Engineer: A tryptophan lies along the helical face we want to bind on this bacterial four helix bundle protein.

The target is: MQDFKKLLVWQKSFDFVSAIYQHTAMYPSEEKYALISQTRRAVISISNNIAEGCGRFTQNDLVHFLQMSLGSANEVENCLLIANSLKYLSDENMNELNDRNTEIRKMMLSLIDKIRKGN

The starting minibinder is: SLKKETKDFAEEFEDLKEMAALFKEFVELFAEELKEMLEELGEEGEDLKDEFESQEKRLKKYLERFKVQIKKMDKQLKKMEKKLQ

Co-folded model of the target and the binder:
Amino acid sequence: MQDFKKLLVWQKSFDFVSAIYQHTAMYPSEEKYALISQTRRAVISISNNIAEGCGRFTQNDLVHFLQMSLGSANEVENCLLIANSLKYLSDENMNELNDRNTEIRKMMLSLIDKIRKGN
Amino acid sequence: SLKKETKDFAEEFEDLKEMAALFKEFVELFAEELKEMLEELGEEGEDLKDEFESQEKRLKKYLERFKVQIKKMDKQLKKMEKKLQ
Repeated sequence: MQDFKKLLVWQKSFDFVSAIYQHTAMYPSEEKYALISQTRRAVISISNNIAEGCGRFTQNDLVHFLQMSLGSANEVENCLLIANSLKYLSDENMNELNDRNTEIRKMMLSLIDKIRKGN
Repeated sequence: SLKKETKDFAEEFEDLKEMAALFKEFVELFAEELKEMLEELGEEGEDLKDEFESQEKRLKKYLERFKVQIKKMDKQLKKMEKKLQ
């Protein structure tokens, strides 16, 4: 069951990368090496840190990588709020993307909690 | 007791094999999902290709670590079982 939850949160985080790429492609081109790049790096890191955790033998290593993913998810939220405040991203699209980011974050927190209670 | 130690080791070995099988399926899924994402994004996604291909290499390296550990535990288990004969 725990292995299935790791797979599910990874899959949701991986699918989220595509959505971020599609929306950030609409930002002004002067943001290419600023907000676009920062947002894309952060969302990729969510997925990749979960994947790193899946390849670890110990629960402590898995928690470490999930915590790194949480940091990346916080960065994505901040980037989306900035994009919205600058009018690059509508309120509706910002809320949709941030709801997905929050779902992923909550799934990671739930997984960390279960690991710690199992220890 | 050698008999109890061998049983405990065999259970750990089976657990490791299960983890390795699930991780192998994950690595295969990662490769498939990456291919689909790159097709979906086209040129817009070209800059993520290097990052995810690098990640795929790391996952395959972890899969090799599973294989090495499985071989080591298999040898040790056979050695322990031979001592029980």

Analyst: All structures and binding effects here are computed estimates, untested by experiment.

Engineer: Sort the binder mutation E25I: stronger, weaker or no change?

Analyst: Much weaker, by prediction. Glu25, in the binder's first helix, has no steady target partner, yet with isoleucine the binder cannot be placed reliably. The contacts don't explain why.

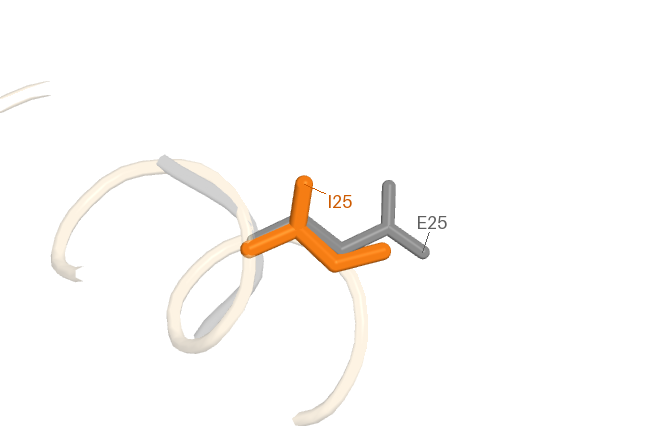
E25I overlaid on the earlier pose, old side chain gray and new orange, with no target residue (otherwise blue) near enough to draw. Throughout, dashed lines are the polar contacts of just the one model drawn; only those that persist from model to model count as bonds in the text.

Engineer: Is Q55N a worse binder than the running best?

Analyst: Yes, it is predicted to bind far worse. Gln55, in the second helix, lies against target Asn48 and hydrogen-bonds to target Glu52. Asparagine leaves the docking uncertain, perhaps because its amide sits one carbon closer to the backbone.

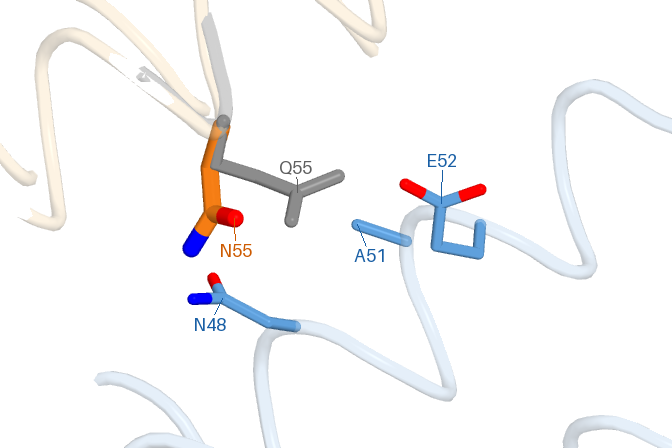
Q55N overlaid on the earlier pose, with target Asn48, Ala51 and Glu52.

Engineer: Describe the predicted effect of E40N.

Analyst: Decline, and a large one. Binder Glu40 hydrogen-bonds to target Ser18 and Gln22, while the asparagine variant has no dependable pose. Shorter reach may contribute in this design, though that doesn't prove the bonds essential.

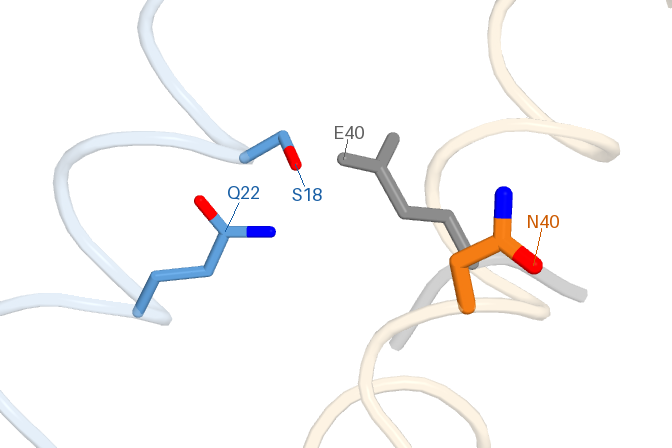
E40N overlaid on the earlier pose, with target Ser18 and Gln22.

Engineer: Does L34S come out stronger, weaker or unchanged?

Analyst: Much stronger in the model, and it becomes the running best. Leu34, in the first helix, rests on target Phe14, which serine only grazes. Binder Leu48 gains target Ile44, while binder Phe52 leaves target Val17, Ile44 and Asn48. A small side chain may let the helices settle better around Phe14.

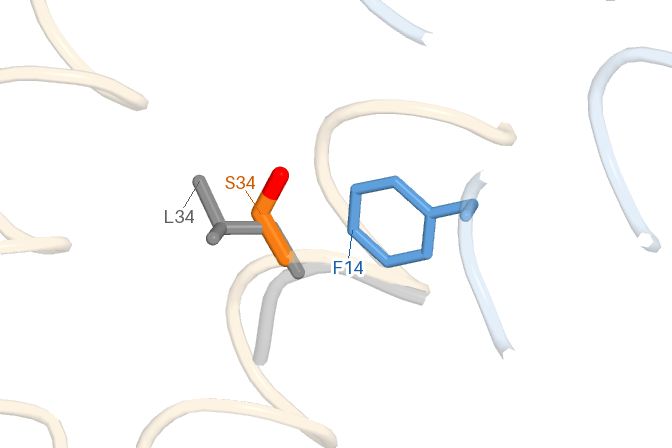
L34S beside target Phe14.

Engineer: With Ser34 carried forward, does S34W bind worse?

Analyst: Yes, far worse by prediction. Tryptophan restores packing against target Phe14, but binder Phe52 loses that ring, and binder Asp47 stops packing against target Tyr21. Serine beats both larger residues, suggesting that bulk here crowds its neighbors.

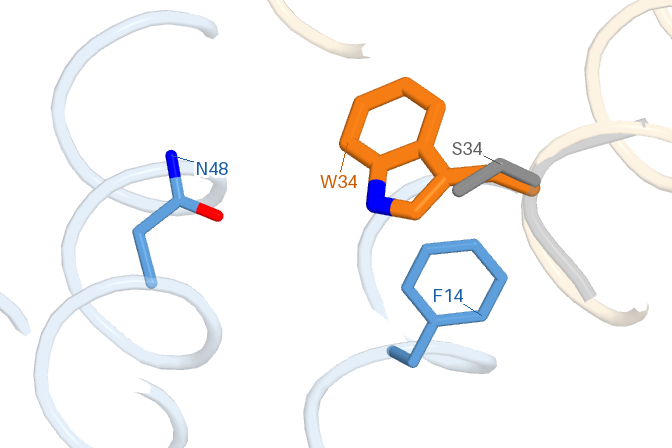
S34W with target Phe14 and Asn48.

Engineer: A verdict on the effect of F66S?

Analyst: None, as modeled, so Phe66 stays. Its ring, in the second helix, covers target Gly55 and Phe57. Serine keeps only Phe57, which binder Phe23 gains and binder Gln69 loses. Those exchanges may balance.

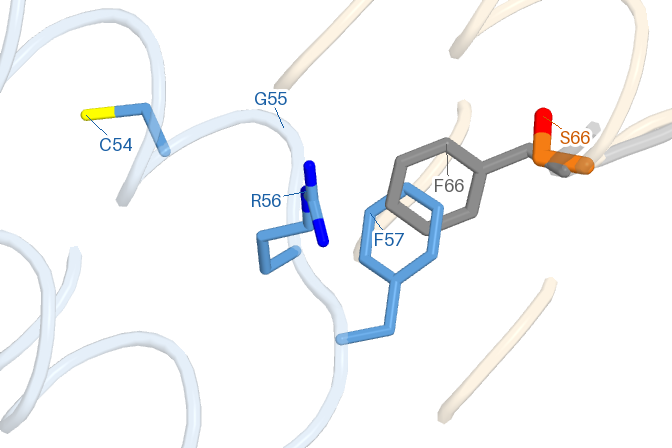
F66S with target Cys54, Gly55, Arg56 and Phe57.

Engineer: Where does R65K fall: stronger, weaker or unchanged?

Analyst: Predicted binding is about unchanged, and Arg65 stays. It sits near target Arg56, positive beside positive. Lysine just brushes target Phe57 and keeps the charge, which may be why little changes.

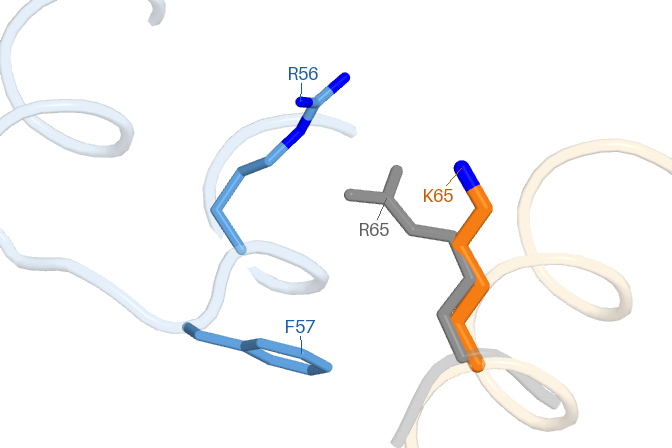
R65K with target Arg56 and Phe57.

Engineer: Is the binder worse after F26L?

Analyst: No, it is predicted to bind better, making L34S+F26L the running best. Like phenylalanine, leucine at this first-helix position meets target Leu7, Trp10, Ala51 and Cys54. Binder Leu22 gains target Lys6 and Leu7, and binder Glu25 also reaches Leu7. The smaller hydrophobe may seat the helix more snugly, although binder Glu33 leaves target Trp10 and binder Gln55 loses its hydrogen bond to target Glu52.

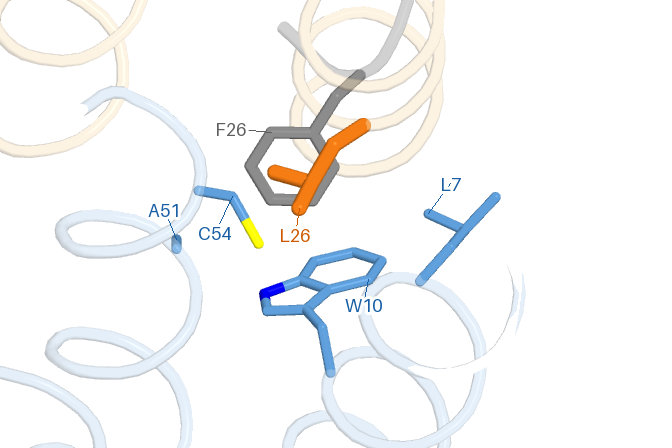
F26L with target Leu7, Trp10, Ala51 and Cys54.

Engineer: Sum up F30H.

Analyst: Decline, predicted to be steep. Binder Phe30 lies across target Trp10 and Phe14, and histidine yields no trustworthy placement. Its smaller, polar ring probably suits this aromatic patch poorly.

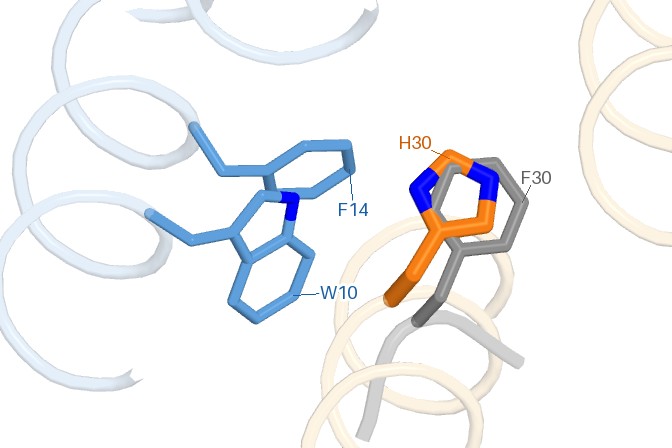
F30H overlaid on the earlier pose, with target Trp10 and Phe14.

Engineer: Stronger, weaker or no change for E25D?

Analyst: Weaker, in the model. Binder Glu25 now leans on target Leu7, whereas the shorter aspartate has no lasting contact. Glutamate also favors helices more than aspartate or isoleucine does, which could bear on both rounds at this position.

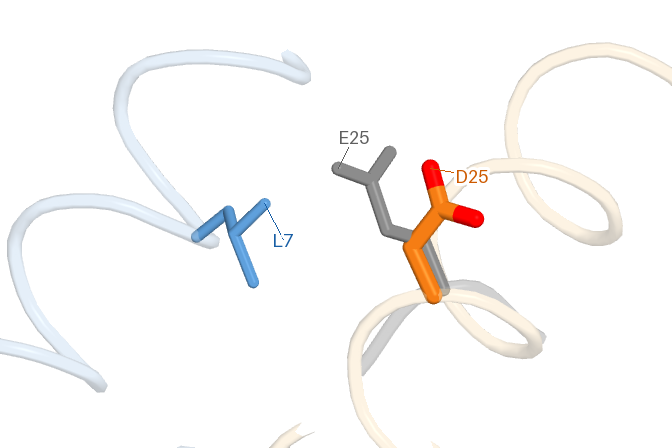
E25D beside target Leu7.

Engineer: Does E44D bind worse than the running best?

Analyst: Yes, it is expected to. Glu44, in the second helix, touches target Ala25 and forms a salt bridge with target Arg40. Aspartate has only a backbone hydrogen bond with Arg40, and binder Glu33 loses its bond to target Gln11. With charge unchanged, reach seems to matter.

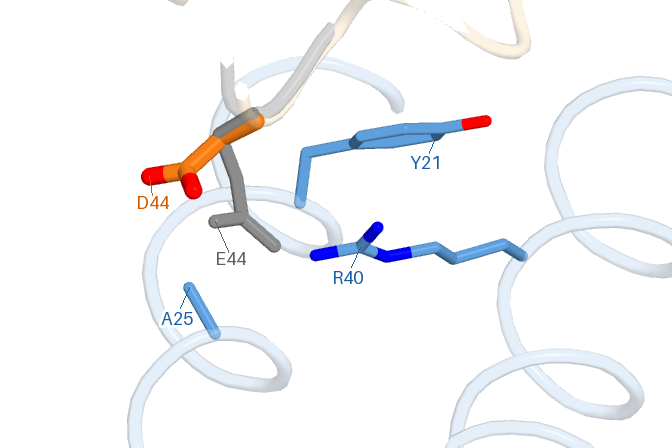
E44D with target Tyr21, Ala25 and Arg40.

Engineer: What is the consequence of F23N?

Analyst: None to speak of in predicted binding, so Phe23 stays. It sits against target Cys54 and Gly55, which asparagine only skims. Binder Met19 and Leu22 pick up Cys54, possibly compensating, though binder Leu29 and Gln55 lose packing.

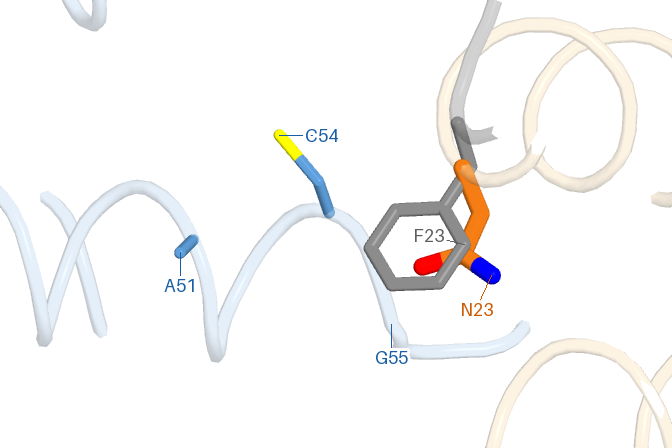
F23N with target Ala51, Cys54 and Gly55.

Engineer: Sort L22A: stronger, weaker or unchanged?

Analyst: Far weaker, as computed. Binder Leu22 contacts target Asp3, Lys6 and Leu7. With alanine the binder shifts, leaving that residue faintly touching target Phe14, and binder Leu29, Glu33 and Glu44 all lose contacts. Leucine's bulk probably holds the first helix in register.

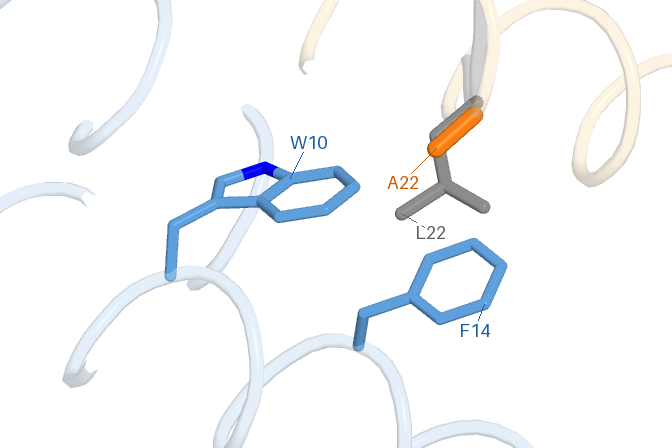
L22A with the old binder overlaid on the new pose, beside target Trp10 and Phe14.

Engineer: Does E40N bind worse when made on L34S+F26L?

Analyst: No, it is predicted to bind about the same, and Glu40 stays. Asparagine drops the hydrogen bonds to target Ser18 and Gln22, and binder Glu33 loses its bond to target Gln11. This mutation is costly in the starting design, so a better fit elsewhere may make those bonds dispensable.

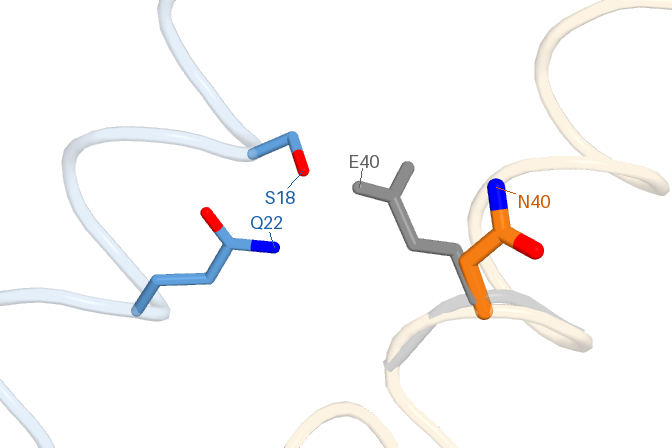
E40N with target Ser18 and Gln22.

Engineer: Give me a word for the effect of D15I.

Analyst: None, by prediction, so it isn't kept. Neither binder Asp15, in the first helix, nor isoleucine steadily touches the target. Binder Glu18 gains packing and a hydrogen bond to target Met1's backbone, without evident benefit.

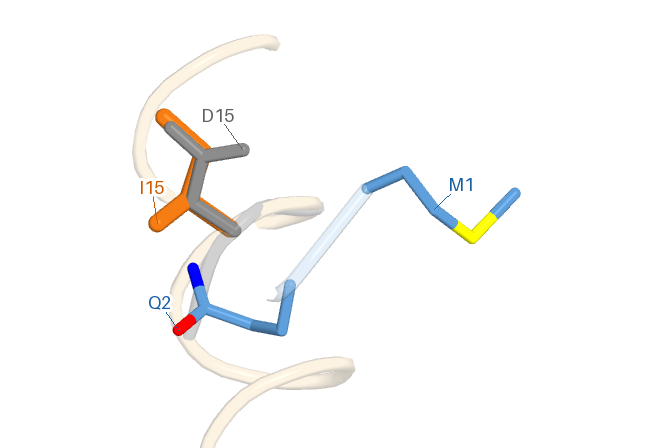
D15I with target Met1 and Gln2.

Engineer: And is D15N stronger, weaker or unchanged?

Analyst: Essentially unchanged in the model. Asparagine removes the charge and, like aspartate, finds no regular partner, suggesting a tolerant position.

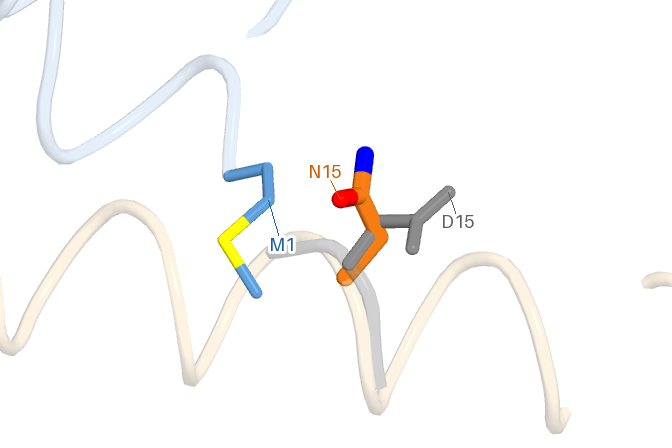
D15N beside target Met1.

Engineer: Which design is best overall?

Analyst: L34S+F26L, predicted to bind far better than the start, with a confidently modeled interface.

Its sequence is: SLKKETKDFAEEFEDLKEMAALFKELVELFAEESKEMLEELGEEGEDLKDEFESQEKRLKKYLERFKVQIKKMDKQLKKMEKKLQ

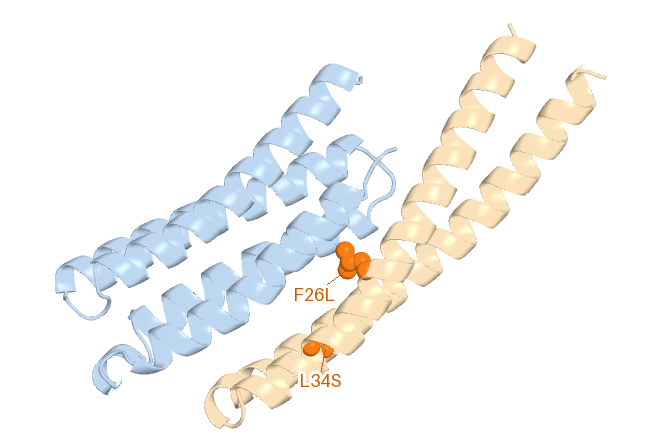
The final complex, target pale blue and binder pale orange, with binder Leu26 and Ser34 as orange spheres.

Engineer: What does this target want from a binder?

Analyst: The predictions favor a hydrophobic first-helix face with carefully sized side chains: Leu22 against target Lys6 and Leu7, Leu26 against target Trp10, and Phe30 across target Trp10 and Phe14. Beside Phe14, they favor a small residue, serine, at binder position 34.

Around that core they prefer long polar side chains: Glu25 by target Leu7, Glu44 paired with target Arg40, and, at least in the starting design, Gln55 by target Asn48. Binder positions 15, 23, 65 and 66 tolerate the mutations tried, while Glu40's value depends on the rest of the design. The predictions disfavor bulk at 34, histidine at 30, alanine at 22, isoleucine at 25, and shortening the side chains at 25, 44 or 55.